A nanobody against a RelE/ParE-family toxin: what does this site ask of a side chain?

How do you grip a surface that is greasy in one place and charged in the next? The target is a RelE/ParE-family toxin from Serratia, part of a type II toxin-antitoxin system. The site offers leucines, prolines and a phenylalanine to cover, but an acidic residue and several basic ones sit among them. A binder must bury the first kind without leaving the second unanswered. The structures and the verdicts below are all computed, not measured, so whether any of these designs binds is unknown.

Target sequence: MGFIANDNPLAARKMKLLIMEAVIPAARHPRLFRRGRVDGTHEIPLHPNYLLVYQVLETHIRVLRVLHACRQYP

Starting nanobody: QVQLQESGGGLVQPGGSLRLSCAASGTISNLKFMGWYRQAPGKERELVASIFRYDGTNYAESVEGRFTISRDNVKNTLYLQMNSLKPEDTAMYYCRDFLTDSWGQGTQVTVSS

Backbone model:
Amino acid sequence: MGFIANDNPLAARKMKLLIMEAVIPAARHPRLFRRGRVDGTHEIPLHPNYLLVYQVLETHIRVLRVLHACRQYP
Amino acid sequence: QVQLQESGGGLVQPGGSLRLSCAASGTISNLKFMGWYRQAPGKERELVASIFRYDGTNYAESVEGRFTISRDNVKNTLYLQMNSLKPEDTAMYYCRDFLTDSWGQGTQVTVSS
């Protein structure tokens, strides 16, 4: 399946590194990033095409999912 | 550790423009998550603009459309272009590196009628 991996320019390893980097400022500054559509969530632009959605909790943040940016928004 | 030094503040008339600079000592990668804050006398420090790894930006409502955050990774410098300045923009302006949680010393912006 090297062909399918070569057609995915944002490899899973690269996405993992971007997430790990972004959670540091999010954990330290939970409301730094734009509010998400669901109350209590925020969105981090990881890549021009992808957003990380996380939830702010009492003592930590919880990563919920990665969304494809701009598919459902203007 | 990142050291941050702001410059470019000053006295301007309402409607005027200023460009603030924040020179960072460190690797270029340390400019990945940066922001500008301001603090008016007697008020809490507030975030006015932030810029993220792929040039994603966020602005406070009070400055949206008037201020533009940017960075130059070759010069290792963060900028804040401030247009259509108002007396309410008068404050000490600080840059911050969110990865290292480092602050600059600040540069004063005064908008007087």

Residues are numbered sequentially along each chain. Three binder loops do the work. In CDR1, K32 pairs its charge with target E21, and F33 lies against target E21, A22, P25 and F33. In CDR2, F52 covers target L32, F33 and P45, R53 forms a salt bridge with target E21, and Y54 reaches target L18, L46, H47 and P48. In CDR3, F98 meets target H29 and L32, L99 sits on target I24 and P25, and D101 hydrogen-bonds to target H29. This is the first template, and each round changes the best design so far.

What happens if binder F33, nestled in CDR1 against target E21, A22, P25 and F33, gains a hydroxyl through F33Y? The substitution is predicted to be advantageous, and it enters the template. Y33 keeps all four contacts, while N58's side chain gains a hydrogen bond to the backbone of target L32 and K32 loses its packing on target E21. A likely reason is that a tyrosine can cover greasy surface and still tolerate a polar, charged neighbor.

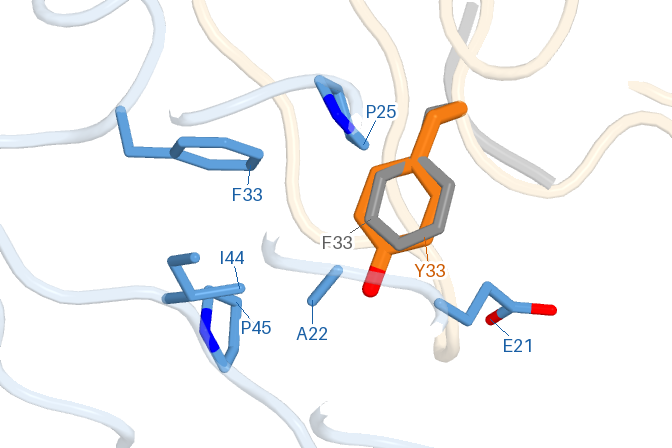
F33Y in CDR1, with the old side chain gray, the new one orange and target residues E21, A22, P25 and F33 blue. Only one of the repeated predictions is pictured each time, with dashes for its possible hydrogen bonds; some don't hold up in repeat predictions, and the text doesn't count them.

Now consider a residue with no side chain at all: G56 in CDR2, which makes no lasting contact with the target. Does one methyl group matter in G56A? It is predicted to be advantageous, and the template takes it up. A56 now rests on target P45, although N58's new hydrogen bond disappears. Perhaps the small nonpolar contact with the proline is worth more.

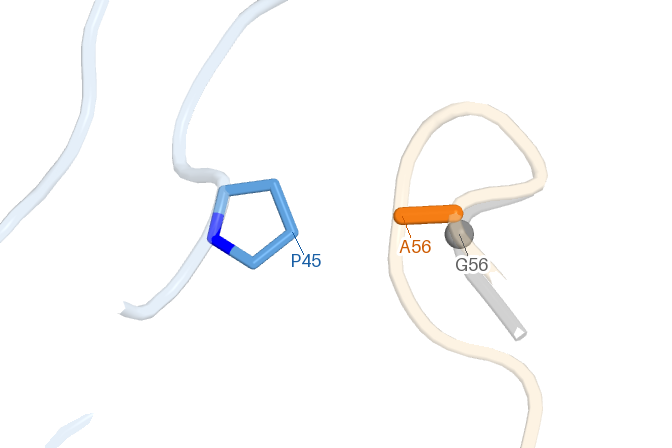
G56A in CDR2, beside target P45.

Can smaller side chains do the same jobs? Y33I, F52V and R53N together replace the tyrosine on target E21, A22, P25 and F33, the phenylalanine on target L32 and F33, and the arginine paired with target E21. The set is predicted to be severely damaging, and the template stays. The model finds no placement it can trust, so there are no new contacts to read. The trio gives up two aromatic rings and a positive charge, which may be too much at once, but the blame cannot be divided.

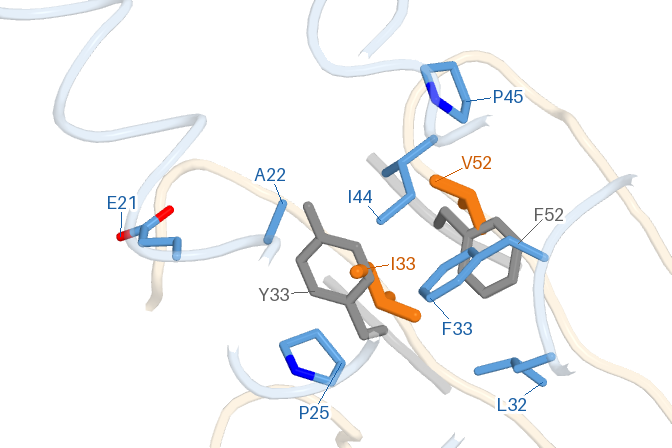
Y33I and F52V, near target residues E21, P25, L32, F33 and P45.

What if polarity goes in and a ring moves elsewhere? Y33D and F52S alter the same two aromatic positions, while D101F replaces the CDR3 aspartate that hydrogen-bonds to target H29. Again the prediction is severely damaging, with no reliable pose, and the template is unchanged. One plausible contributor is D33, which would bring a negative charge toward the negative target E21.

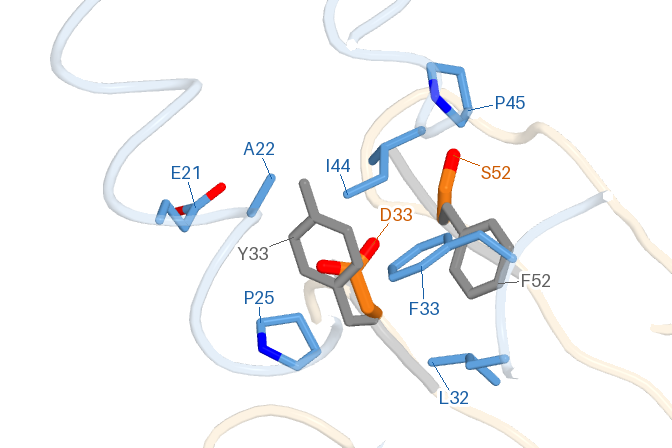
Y33D and F52S laid onto the earlier design's pose, near target residues E21, P25, L32 and F33.

Does D101 need its charge, or only its hydrogen bond to target H29? D101S tests this alone. It is predicted to be tolerated, with no real change either way, so the template stays as it is. S101 still hydrogen-bonds to H29, though T57 loses a backbone hydrogen bond to target R34 and L99 loses its touch on target E21. Apparently a small polar group is enough here.

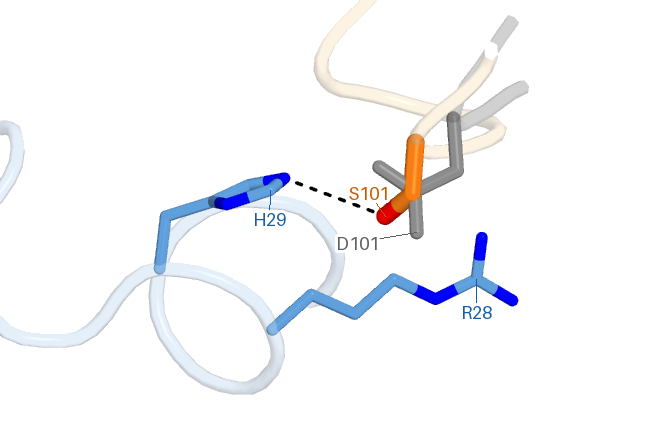
D101S in CDR3, near target residues R28 and H29.

Could the aromatics be redistributed? F52W enlarges the ring over target L32 and F33, Y54V removes the one against target L46, H47 and P48, and D101Y adds one where the aspartate bonds to target H29. The combination is predicted to be severely damaging and is dropped. No dependable pose emerges. Too much bulk in one place and too little in another is a reasonable suspicion, but nothing here separates the three.

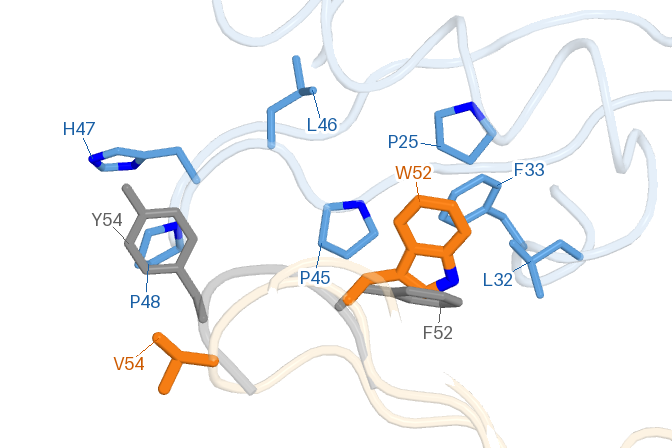
F52W and Y54V laid onto the earlier design's pose, near target residues L32, F33, L46, H47 and P48.

Is greasiness alone sufficient? Y33L, F98V and L99I all stay nonpolar. They replace the CDR1 tyrosine, the phenylalanine on target H29 and L32, and the leucine on target E21, I24 and P25, whose backbone also bonds to target R28. This is predicted to be damaging, and the template holds. The pose shifts: L33 now meets target P25, L32 and F33, V98 keeps its two contacts, I99 loses its own, and D101 no longer bonds to H29. N58 and L47 pick up contacts around target L32, evidently without compensating. Lost aromatic surface may be part of the cause.

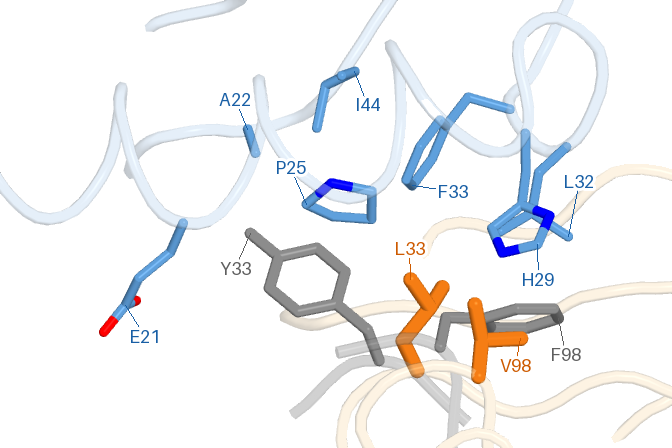
Y33L and F98V, near target residues E21, P25, H29, L32 and F33.

If a positive charge is what target E21 wants, will any do? R53K swaps the CDR2 arginine, which also lies on target L18, for the other common basic residue. It is predicted to be damaging, and arginine stays in the template. Yet K53 shows the same packing and the same salt bridge, so the contacts do not explain the drop.

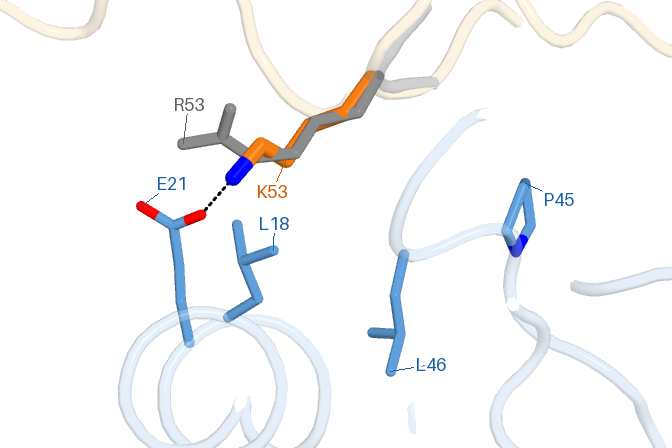
R53K in CDR2, near target residues L18 and E21.

S50 in CDR2 only grazes target L32. Is its hydroxyl doing anything in S50A? The substitution is predicted to be tolerated, about level with the template, which is kept. A50 grazes L32 just as lightly, and N58's side chain regains its bond to the L32 backbone. So slight a contact probably leaves little to lose.

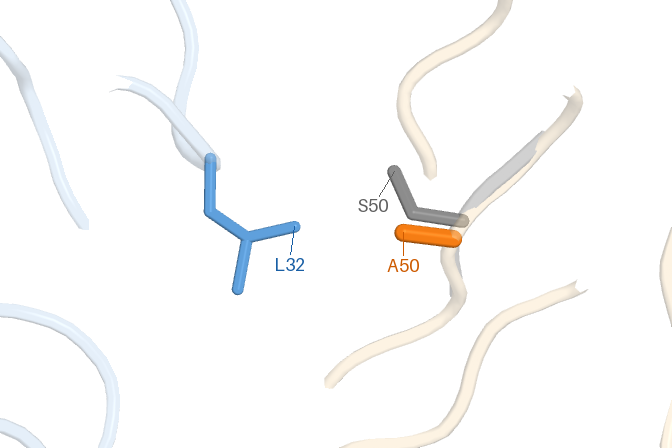
S50A in CDR2, beside target L32.

What if that same spot receives a large ring? S50F comes with F98V, which trims the phenylalanine on target H29 and L32, and L99N, which makes the leucine on target E21, I24 and P25 polar. The set is predicted to be severely damaging, without a trustworthy pose, and the template remains. Crowding by F50 is one possible cause, though not an isolated one.

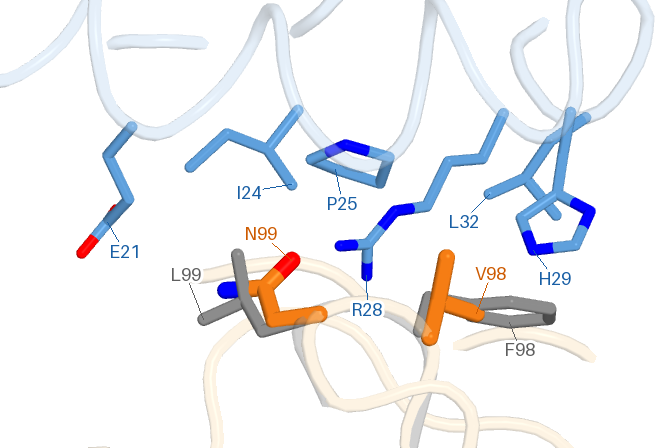
F98V and L99N laid onto the earlier design's pose, near target residues E21, I24, P25, H29 and L32.

Now N30A, F52V and Y54D. N30 only brushes target E21, F52 covers target L32 and F33, and Y54 lies on target L46, H47 and P48. Can the loops absorb all three? They are predicted to be severely damaging, the pose is lost, and the template survives intact. D54 would set a charge against largely nonpolar L46 and P48, a likely but unproven contributor.

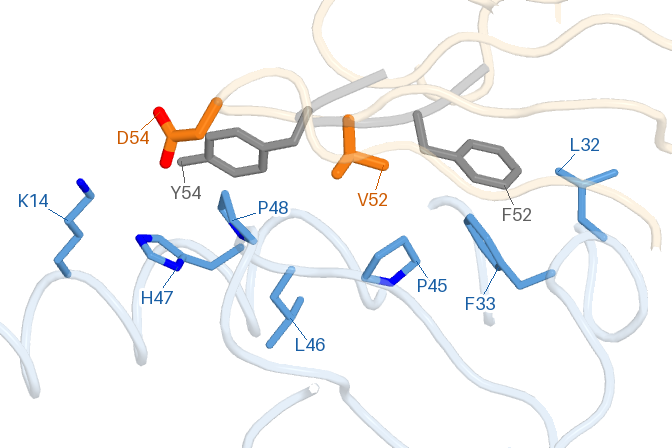
F52V and Y54D, near target residues L32, F33, L46, H47 and P48.

Take L99 by itself. Its side chain touches target E21, I24 and P25, and its backbone bonds to target R28. Would the acid in L99D be drawn to that arginine? Alone, it is predicted to be severely damaging, with no confident placement, and it is not carried forward. The likelier influence is E21, whose negative charge would repel another.

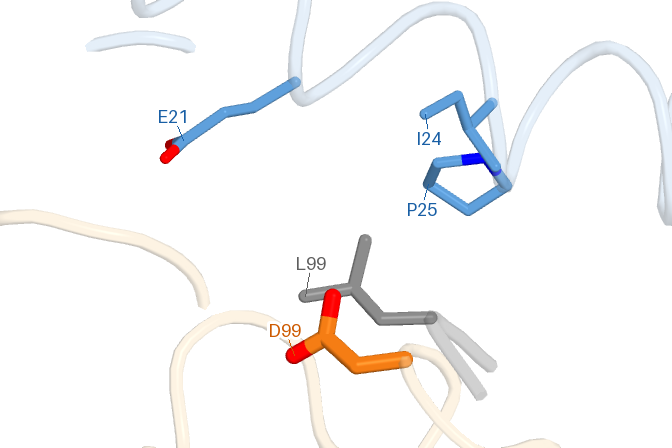
L99D in CDR3, near target residues E21, I24 and P25.

Do the lightly touching residues matter? N30D changes a neighbor of target E21, N58Y one beside target L32 and R34, and T100S one near target R28. Together they are predicted to be damaging, so the template is kept. D30 and Y58 make no lasting contact, S100 stays marginal, and T57 loses its backbone bond to R34. An added acid near E21 is unlikely to help, but the shares remain unknown.

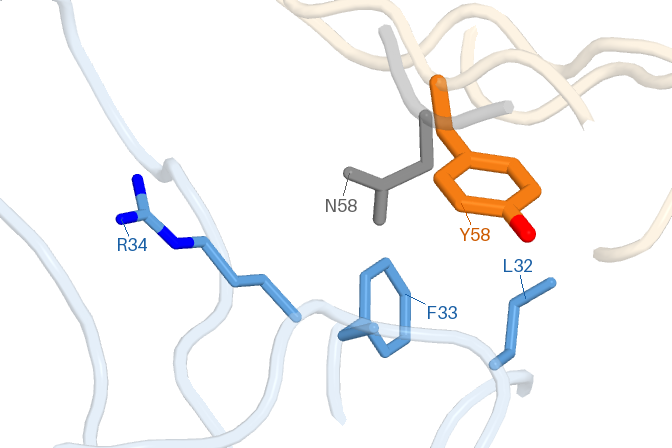
N58Y in CDR2, near target residues L32, F33 and R34.

By now K32 makes no lasting contact. What does a longer reach offer in K32R, joined by L99S, which shrinks the leucine on target E21, I24 and P25, and D101S, at the residue bonded to target H29? The trio is predicted to be advantageous and becomes the template. R32 packs against E21 and forms a salt bridge with it, S99 keeps the backbone bond to R28, and S101 keeps its bond to H29. R96 also settles on H29, F98 adds a backbone bond there, and T57 loses its bond to R34. The new charge pairing is an attractive explanation. D101S alone was neutral, but K32R and L99S are never separated.

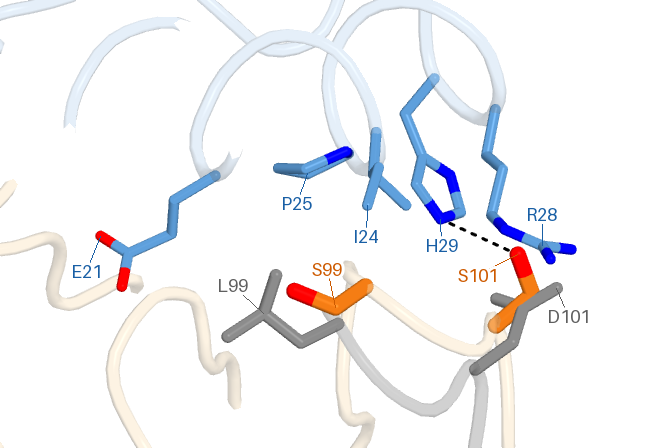
L99S and D101S in CDR3, near target residues E21, I24, P25, R28 and H29.

Can CDR3 become more polar still? F98S removes the ring on target H29 and L32, T100S trims a residue near target R28, and S101D restores the aspartate in place of the serine bonded to H29. The result is predicted to be severely damaging, no pose can be relied on, and the template stands. Losing the F98 ring is a plausible cause, though it was not tested alone.

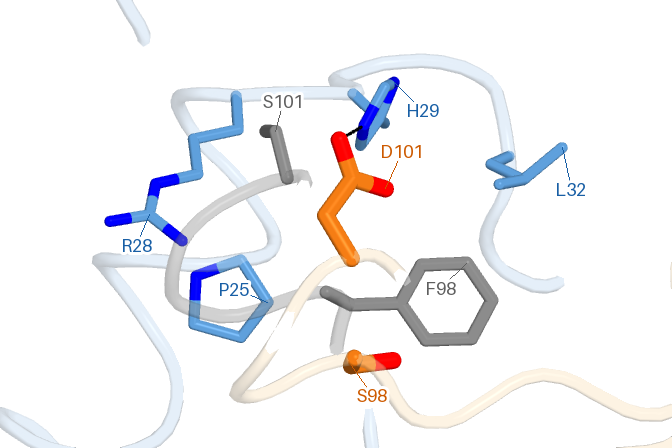
F98S and S101D in CDR3, near target residues R28, H29 and L32.

What of N30T, R32H and Y54W? N30 brushes target E21, R32 holds its salt bridge there, and Y54 hydrogen-bonds to target K14 while covering L46, H47 and P48. The set is predicted to be severely damaging and leaves no clear pose, so the template is retained. Histidine is usually uncharged near neutral pH, so a weaker pairing with E21 may contribute.

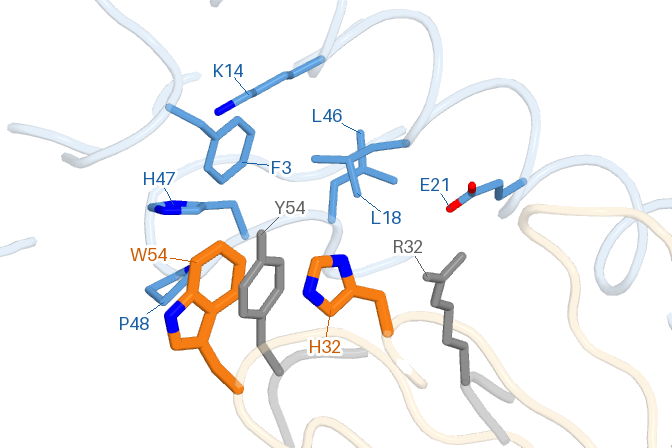
Y54W and R32H, near target residues K14, E21, L46, H47 and P48.

Finally, does Y33 still need its hydroxyl, now that its surroundings have changed? Y33F takes it away from the ring on target E21, A22, P25 and F33. This is predicted to be severely damaging, the pose is no longer reliable, and tyrosine stays. The contacts show no hydrogen bond from that hydroxyl, so they do not explain so large a drop. Its polarity near E21 is only a guess.

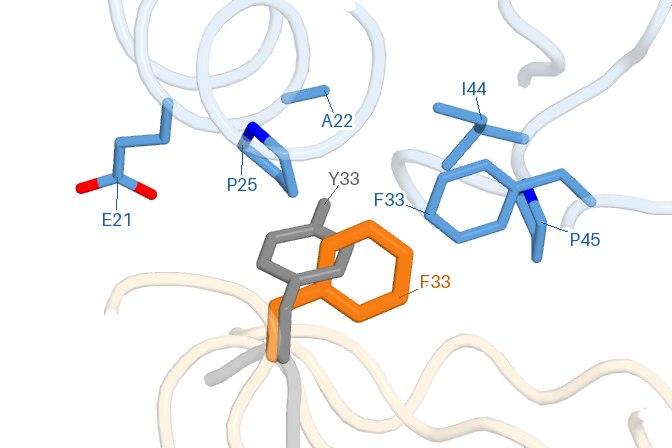
Y33F in CDR1, near target residues E21, A22, P25 and F33.

The best design overall is therefore the template carrying F33Y, G56A, K32R, L99S and D101S. It is predicted to be far better than the start, though its modelled interface earns only moderate confidence.

Final design: QVQLQESGGGLVQPGGSLRLSCAASGTISNLRYMGWYRQAPGKERELVASIFRYDATNYAESVEGRFTISRDNVKNTLYLQMNSLKPEDTAMYYCRDFSTSSWGQGTQVTVSS

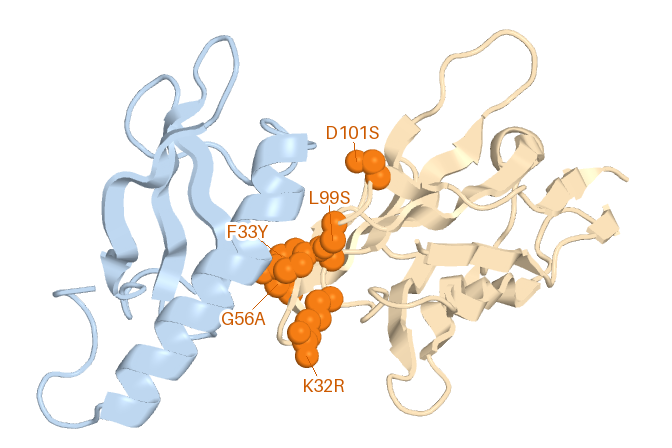
The whole final complex, target pale blue and binder pale orange, with the side chains that differ from the start as orange spheres.

So what does this target want? The predictions favor tyrosine at binder position 33, where removing the hydroxyl alone is costly. They favor arginine at 53, since lysine alone does worse, and arginine at 32 looks promising as a second partner for target E21, though it arrived in company. Aromatic residues at 52, 54 and 98 cover the greasy patches around target L32, F33, L46 and P48. Every replacement tried there failed, but always in combination. Position 56 prefers alanine to glycine, position 50 accepts a small residue, and position 101 needs only a small polar group that can bond to target H29. Position 99 can be serine in the right company, its backbone holding target R28. What should be avoided? Above all, an acid at 99, the one clean case against negative charge near E21. Acids at 30 and 33 also appeared only in losing sets, which fits the same caution without proving it.